Mutating a minibinder against a Bacillaceae N-acetyltransferase domain

The starting design is a 71-residue minibinder, and the predictions cannot place it reliably on its target, an N-acetyltransferase domain-containing protein from Bacillaceae. All structures and binding effects here are computed from a model's assessment of the interface, and none is measured.

The target, possibly one domain of the full protein: MVTKDNKHQRIGTCGYDCWDRTNNIAEIGYDLGYEYWGQGYMKETLISAIESGFNNMALNRITAYVALGNINSTRLLERLGFKNEGIYRDKHLFRGKYYDHYSFSLLKSDWYQLRN

The starting binder: MKIKKKYEVPISPEDKEIAEKMAKSLIKAFVKAAGDKEDYEANVIVTKDGRLIAAVSDKDGNELSLELKLR

Predicted starting complex, target first:
């Protein structure tokens, strides 16, 4: 993503990491920093990434980790059909304090049931 | 709409197919969100460190991107 002046802001980015080609799993990450202007784009970008993961990468399962205080990300993942599978305790260290993260997952079968 | 491609390293046919399909999916998402216009530019890049980047932008500089580490 390229940063420009305020009139040419990047809308968002997402991506996959930790692609386990044996078990057909990958971790999805995305930037949630702004909501005033590109929120529809971020949702559509995630939908595109999820479809690509299931169809083009042959994934069976997509994982996402979200800090517990990040309500906007939690709600977005839930609207897209992700399931909260629990909490990774002390996953992130920041300024001398540890923070918990939710572990979310989405299965291919869940995705296509939702979209019919 | 036209897709420009730049592969900085050789990629397997399987990974090339993934890159092209991801770019098409991203273009579809961008058009759905931003409206159908002729001025969109789409790029697919595979970097030297093996990252696939698919990006769509308009003439105003608004950009949406999707990244995947192939390795």
């Amino acid at each position: 993503m390229v940063t420009k002046d305020n009139k040419h802001q990047r809308i968002g980015t997402c991506g996959y990491d930790c692609w386990d080609r044996t078990n057909n799993i990958a971790e999805i990450g995305y930037d949630l920093g702004y909501e005033y202007w590109g929120q529809g784009y971020m949702k559509e970008t995630l939908i595109s990434a999820i479809e690509s993961g299931f169809n083009n990468m042959a994934l069976n399962r997509i994982t996402a980790y979200v800090a517990l205080g990040n309500i906007n990300s939690t709600r977005l993942l839930e609207r897209l059909g992700f399931k909260n599978e629990g909490i990774y305790r002390d996953k992130h260290l920041f300024r001398g304090k540890y923070y918990d993260h939710y572990s979310f997952s989405l299965l291919k079968s869940d995705w296509y049931q939702l979209r019919n | 709409m036209k897709i420009k491609k730049k592969y900085e390293v050789p990629i397997s046919p399987e990974d090339k197919e993934i890159a092209e399909k991801m770019a098409k999916s991203l273009i579809k998402a961008f058009v759905k969100a931003a409206g159908d216009k002729e001025d969109y530019e789409a790029n697919v890049i595979v970097t030297k460190d093996g990252r696939l980047i698919a990006a769509v932008s308009d003439k105003d500089g608004n950009e949406l991107s999707l990244e995947l580490k192939l390795r």

Each round mutates the best design so far, called the incumbent, and compares the variant with it. Only a predicted improvement is carried forward.

Round 1 makes N62P and E67Q in the binder's fourth strand. Without a settled pose, neither original residue has contacts to describe. The pair is predicted to be harmless but no improvement, so the starting design stays. In the variant, P62 rests against target I11, and Q67 forms backbone hydrogen bonds with target C14 and Y16. These contacts do not explain the lack of gain.

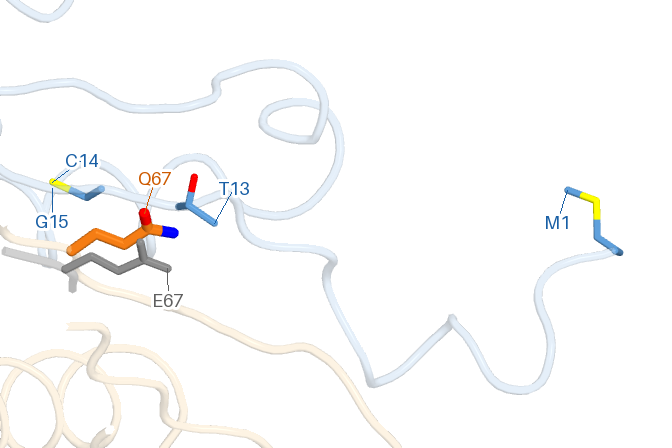
E67Q near target T13, C14 and G15, with the old side chain in gray, the new one in orange and target residues in blue. Only one of the repeated predictions is pictured each time, with dashes for its possible hydrogen bonds; the description keeps to bonds found in a majority of the models.

Round 2 tries L64F on the same strand, where the leucine likewise has no defined partners. The mutation is predicted to be helpful, and the variant becomes the incumbent. F64 lies across G12, T13 and C14 of a target strand and reaches T45 on a target helix. Glycine has no side chain, so G12 probably leaves a hollow that a flat ring fills well.

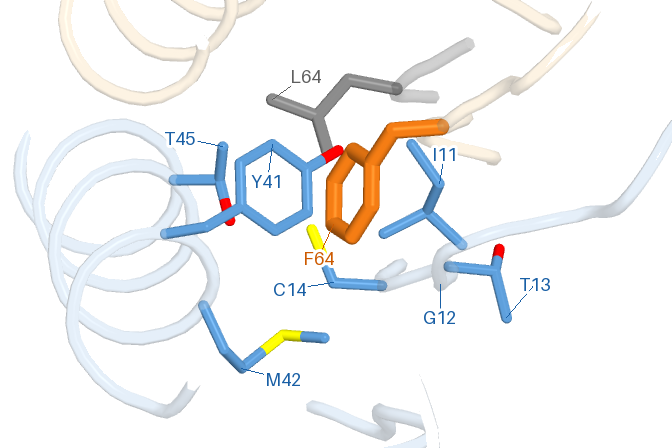
L64F beside target G12, T13, C14, Y41 and T45.

Farther along the strand, binder L68 sits against target Y16, W19 and M57. Round 3 enlarges it with L68W. This is predicted to be damaging, and leucine stays. The variant has no dependable placement on the target, which suggests that tryptophan is too bulky for this hydrophobic site.

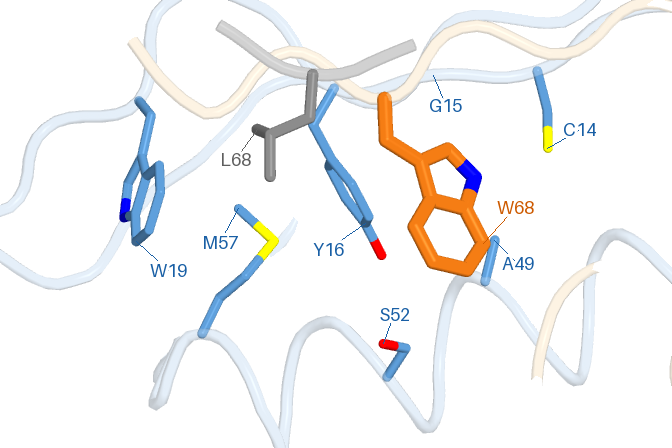
L68W laid onto the earlier design's pose, among target Y16, W19, A49 and M57.

Round 4 shrinks the same leucine with L68V. The change is predicted to be tolerated, leaving the incumbent in place. Valine still reaches target Y16, W19 and M57, so a modest aliphatic side chain appears to be enough here.

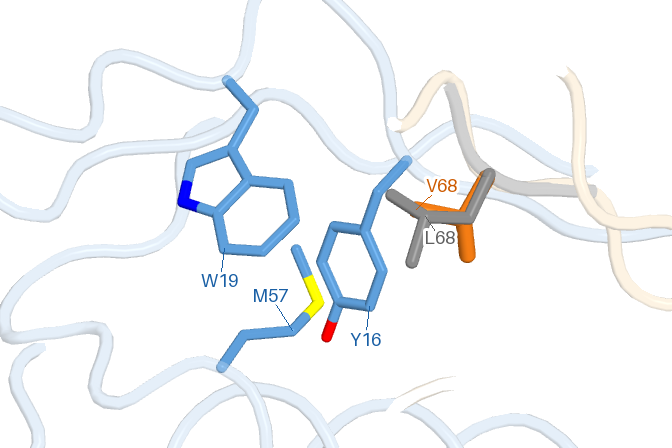
L68V with target Y16, W19 and M57.

In round 5, A34K alters a residue of the binder's first helix that has no consistent target contact. It is predicted to be harmless, without benefit, and is not kept. Lysine finds no lasting partner either, and binder A29 loses its contact with target T45. Position 34 probably lies at the margin of the interface.

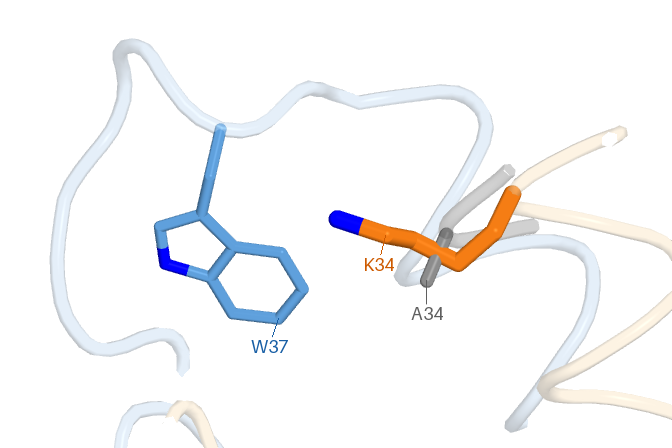
A34K with target W37.

Round 6 replaces that same unengaged alanine through A34R. Arginine is predicted to be tolerated, and the incumbent stands. R34 lies against target Y41 and hydrogen bonds to it, while binder F30 loses its own contact with Y41. One interaction may simply replace the other.

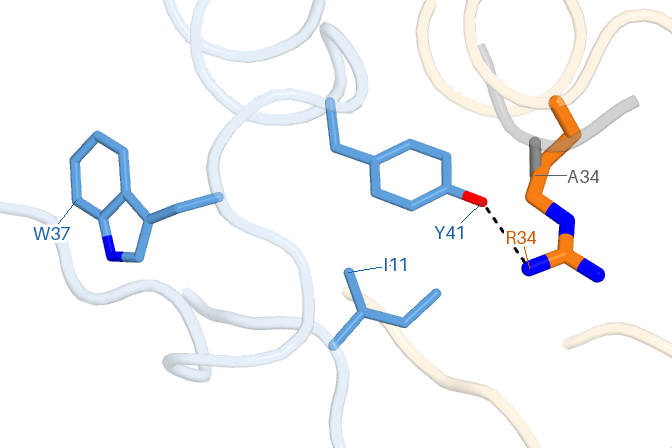
A34R near target I11, W37 and Y41.

Back on the fourth strand, binder L66 touches target C14 and A49, and round 7 makes L66F. Predicted to be advantageous, this mutation joins the incumbent. F66 covers target C14, G15 and Y16. Binder S65 trades its hydrogen bonds to target T13 for one to R10, and binder K32 stops packing against target E44. As at position 64, the likely benefit is a ring lying over the space that a target glycine leaves open.

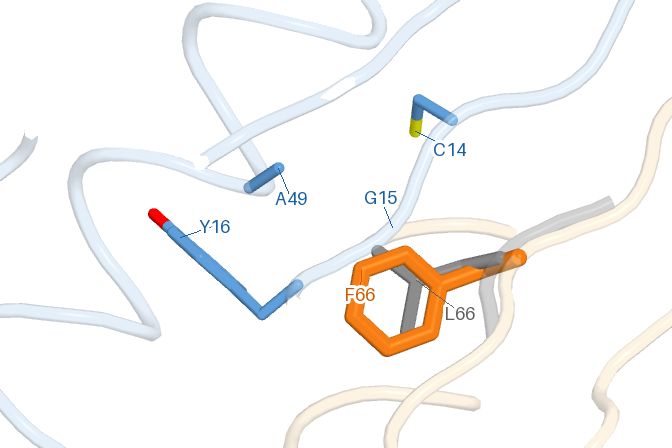
L66F beside target C14, G15, Y16 and A49.

Round 8 tests K69N, at a strand position that only grazes target Y16 and W19. The mutation is predicted to be neutral and is set aside. N69 makes a backbone hydrogen bond with target Y16. Binder R71 is no longer close to the like charge of target R21, but binder L26 loses contact with target T45. These changes may offset one another.

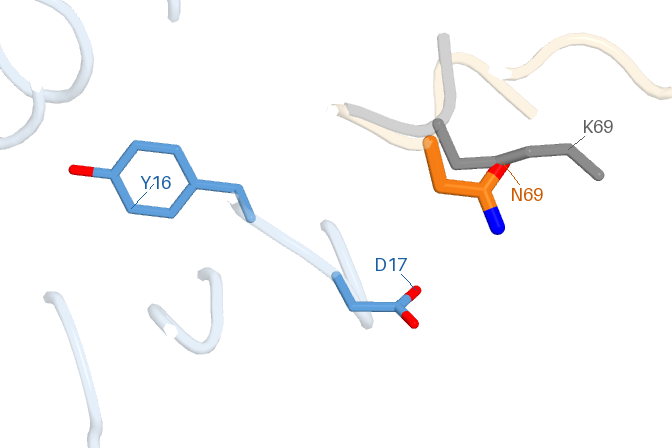
K69N with target Y16 and D17.

On the first helix, binder S25 has a hydrogen bond to target S48 that involves the backbone. Round 9 introduces S25D, which is predicted to be tolerated but does not displace the incumbent. Aspartate keeps that bond and adds one to target N56. The addition may only repay the cost of taking water away from a charged group.

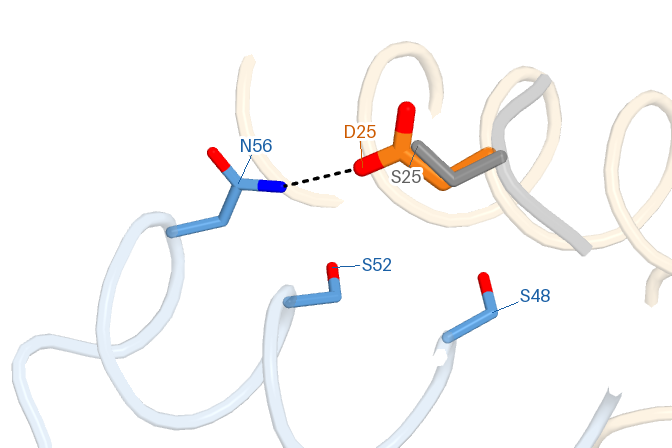
S25D near target S48, S52 and N56.

Round 10 combines A33I in the helix with G61V in the fourth strand. Binder A33 nestles against target Y41 and E44, while G61 brushes target H8 and Q9. Together the mutations are predicted to be harmful, and both are dropped. I33 keeps alanine's partners, and V61 just reaches Q9. Binder F64 and L68 pick up contacts, but helix residues I18, L26 and F30 lose theirs with target N56, T45 and Y41, respectively. Added bulk may lever the helix away, although neither mutation can be blamed alone.

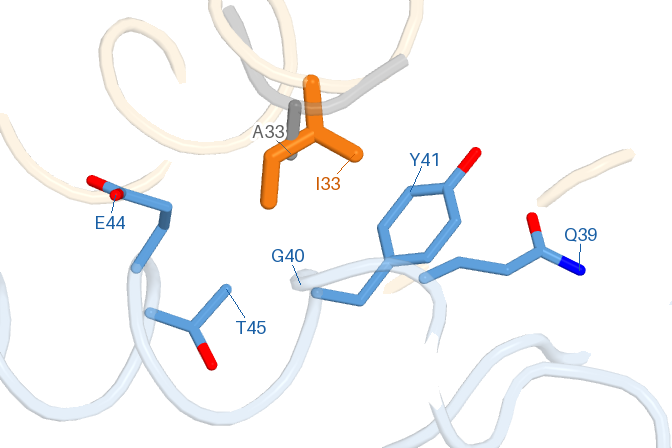
A33I beside target G40, Y41, E44 and T45.

In round 11, F30Y adds a hydroxyl to a helix residue that leans on target I11 and Y41. The addition is predicted to be harmless, and the incumbent is unchanged. Tyrosine keeps both contacts, so the shared ring presumably does the work.

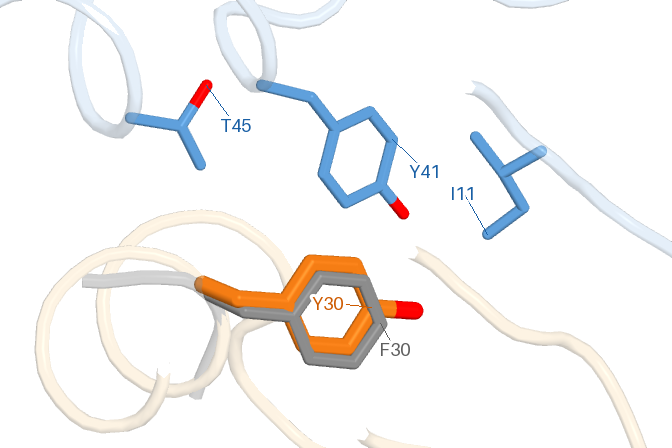
F30Y with target I11, Y41 and T45.

Binder L70, in the loop after the fourth strand, has a backbone hydrogen bond to target R21. Round 12 trims it with L70A. This is predicted to be severely damaging and is rejected. The variant no longer settles into a reliable pose. A backbone bond does not explain such dependence on a side chain, but leucine may support the binder's own fold or hold the end of the strand in position.

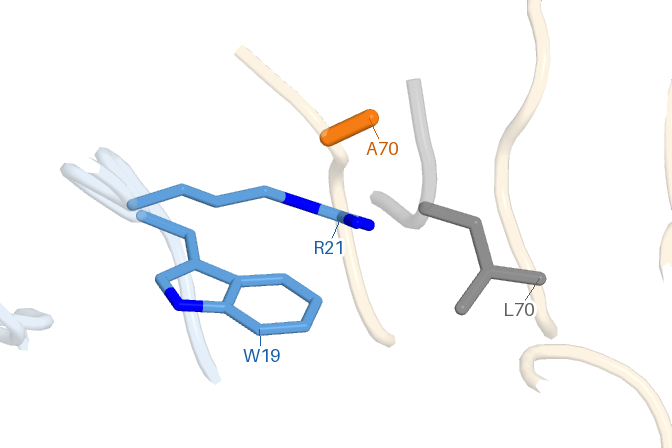
L70A laid onto the earlier design's pose, near target W19 and R21.

Round 13 pairs F30L with A33N, both in the helix. F30 contacts target I11 and Y41, and A33 contacts target Y41 and E44. The combination is predicted to be harmful, so the incumbent remains. N33 retains alanine's partners, whereas L30 gives up those of the ring and only skims target T45. Lost aromatic packing and crowding at position 33 are both plausible causes, and this variant cannot separate them.

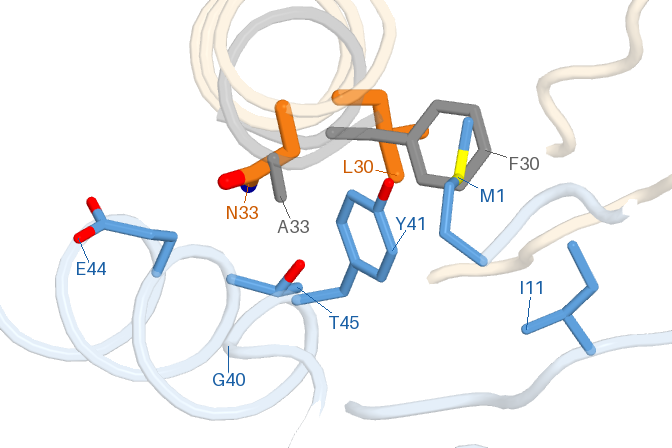
F30L and A33N among target I11, Y41, E44 and T45.

Round 14 makes L26A, shortening a helix residue that touches target T45. The mutation is predicted to be helpful and is carried forward. A26 has only a glancing contact with target S48. Binder I18 shifts from target N56 to W19, and binder S65 loses its hydrogen bond to target R10. The smaller side chain may let the helix settle differently, giving I18 a more hydrophobic partner.

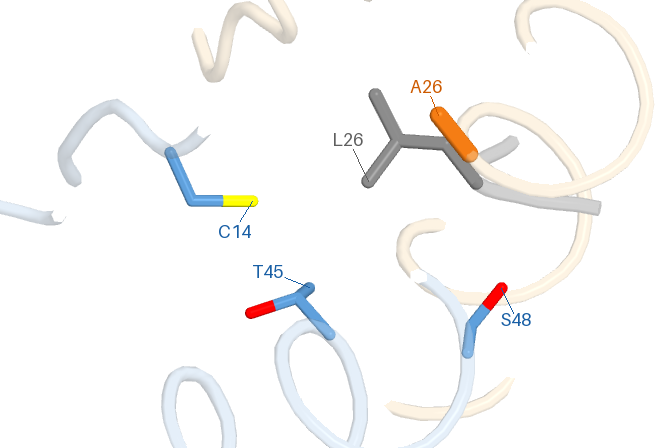
L26A near target C14, T45 and S48.

In round 15, F64L restores the original leucine where phenylalanine spans target G12, T13, C14 and T45. The reversal is predicted to be damaging, and F64 stays. Leucine reaches only G12 and T45. Although binder F66 gains target A49, binder M22 loses target Y16, S52 and N56. The ring therefore seems both to cover the target strand and to help seat the binder's helix.

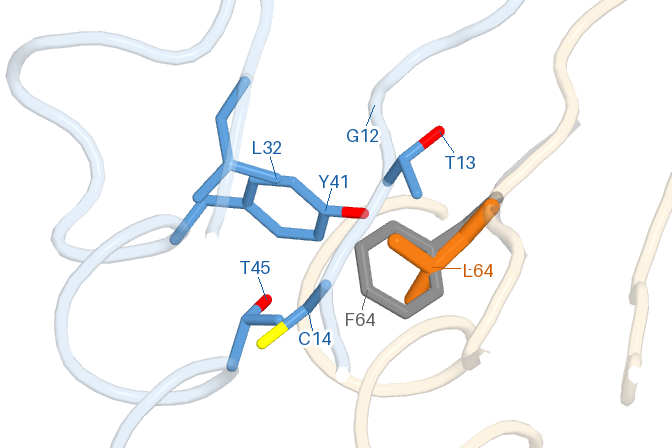
F64L beside target G12, T13, C14 and T45.

Round 16 brings P10E and E63A. Binder P10 is a loop residue without a regular target partner, and E63, on the fourth strand, lightly touches target R10, I11 and G12. The pair is predicted to be advantageous, and both enter the incumbent. E10 remains unengaged, but A63 forms backbone hydrogen bonds with target R10 and G12, and binder N62 now rests against R10. Longer strand pairing is a plausible explanation, though a contribution from P10E cannot be excluded.

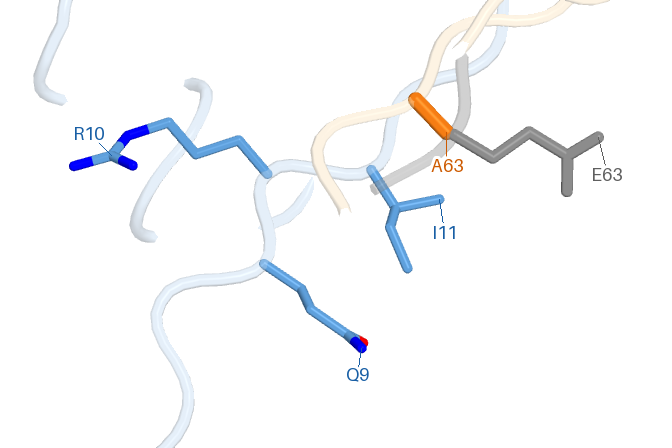
E63A with target Q9, R10 and I11.

Round 17 tests D58N in the binder's third strand, at a residue with no stable target contact. Removing the charge is predicted to be harmless, with no gain to carry forward. N58 also stays clear of the target. Binder F30 gains target T45, while K32 loses a salt bridge to target E44 and A63 its backbone bond to target R10. These indirect shifts apparently add up to little.

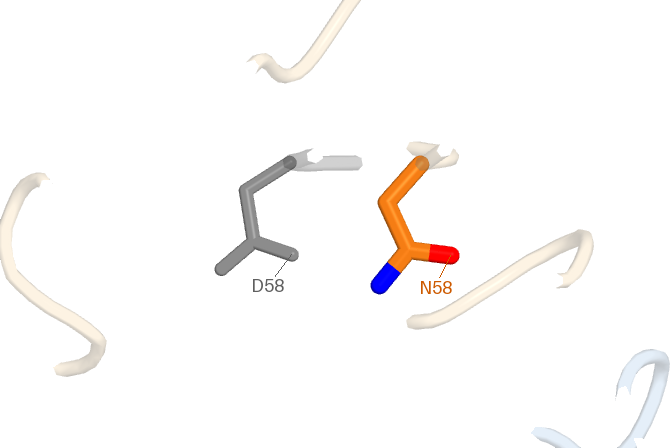
D58N, with no target residue close enough to be drawn.

In the incumbent, helix residue K32 forms that salt bridge with target E44, and round 18 makes K32R. The exchange is predicted to be tolerated, and lysine is retained. Arginine preserves the bridge, so either positive side chain seems to serve. Binder G61 adds a backbone bond with target R10 and N62 meets target Y41, without evident benefit.

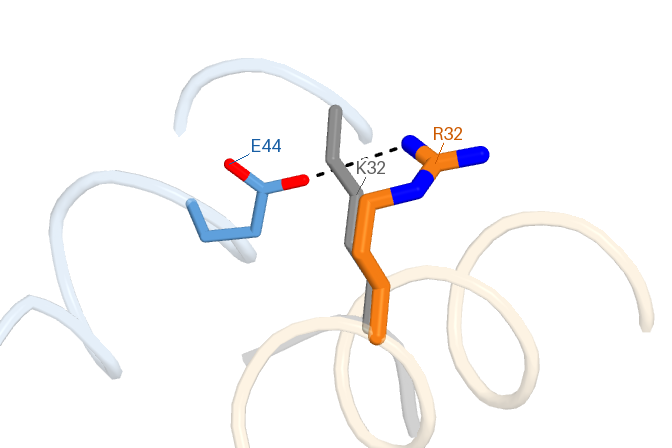
K32R with target E44.

Round 19 revisits K69N on the current incumbent, whose lysine still makes only light contact with target Y16 and W19. Again the mutation is predicted to be neutral and is not adopted. The backbone bond from N69 to target Y16 reappears, suggesting that extra pairing at this end of the strand adds little.

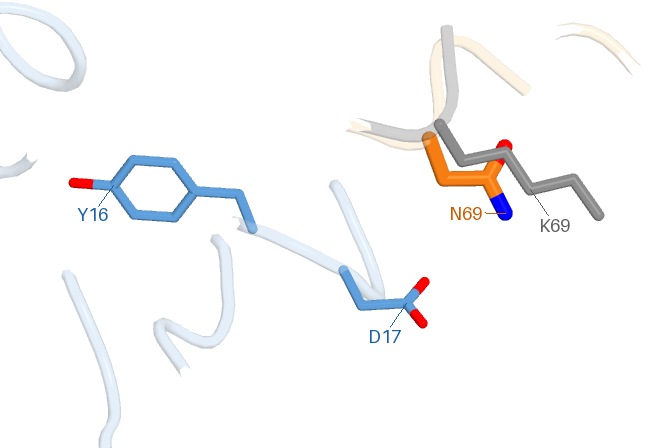
K69N beside target Y16 and D17.

The best design is the one from round 16, carrying P10E, L26A, E63A, L64F and L66F. Its predicted interface is confident and far better than that of the start.

Its sequence: MKIKKKYEVEISPEDKEIAEKMAKSAIKAFVKAAGDKEDYEANVIVTKDGRLIAAVSDKDGNAFSFELKLR

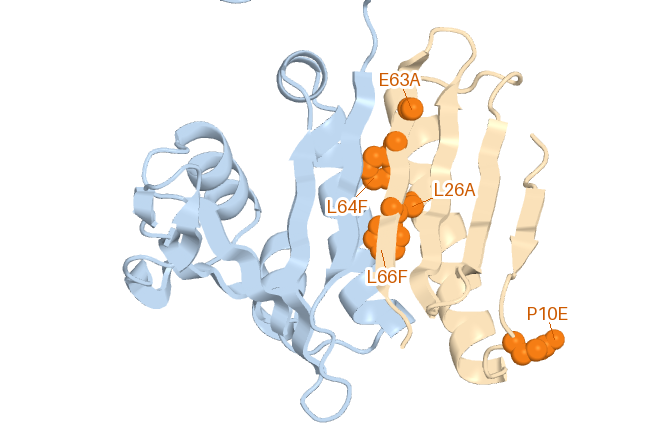
The whole final complex, with the target in pale blue, the binder in pale orange and side chains that differ from the start as orange spheres.

Against this target, the predictions favor a binder strand that pairs with the target's strand from R10 to Y16, using the backbones of binder A63, S65 and E67. The side chains in between supply the packing. Phenylalanine is preferred to leucine at binder positions 64 and 66, where the rings lie over target G12 and G15. Position 68 suits leucine or valine against target W19 and M57. Leucine is worth keeping at position 70, although its contacts do not show why.

The binder's first helix supplies the other half of the modelled interface. M22 fits among target Y16, S52, N56 and M57, I18 meets target W19, and D15 forms a salt bridge with target R21, though none of these binder residues is tested by mutation. Alanines at 26, 29 and 33 face the target helix, with direct evidence for a small side chain only at 26. Either phenylalanine or tyrosine serves at 30, and either lysine or arginine at 32, opposite target E44.

The predictions disfavor tryptophan at binder position 68, leucine at 64 and especially alanine at 70, as well as the pairs A33I with G61V and F30L with A33N. Extra hydrogen bonds from positions 25, 34 and 69 bring no predicted gain. What they favor is a well-paired strand, flat rings over the target's glycines, and a helix face compact enough to lie alongside.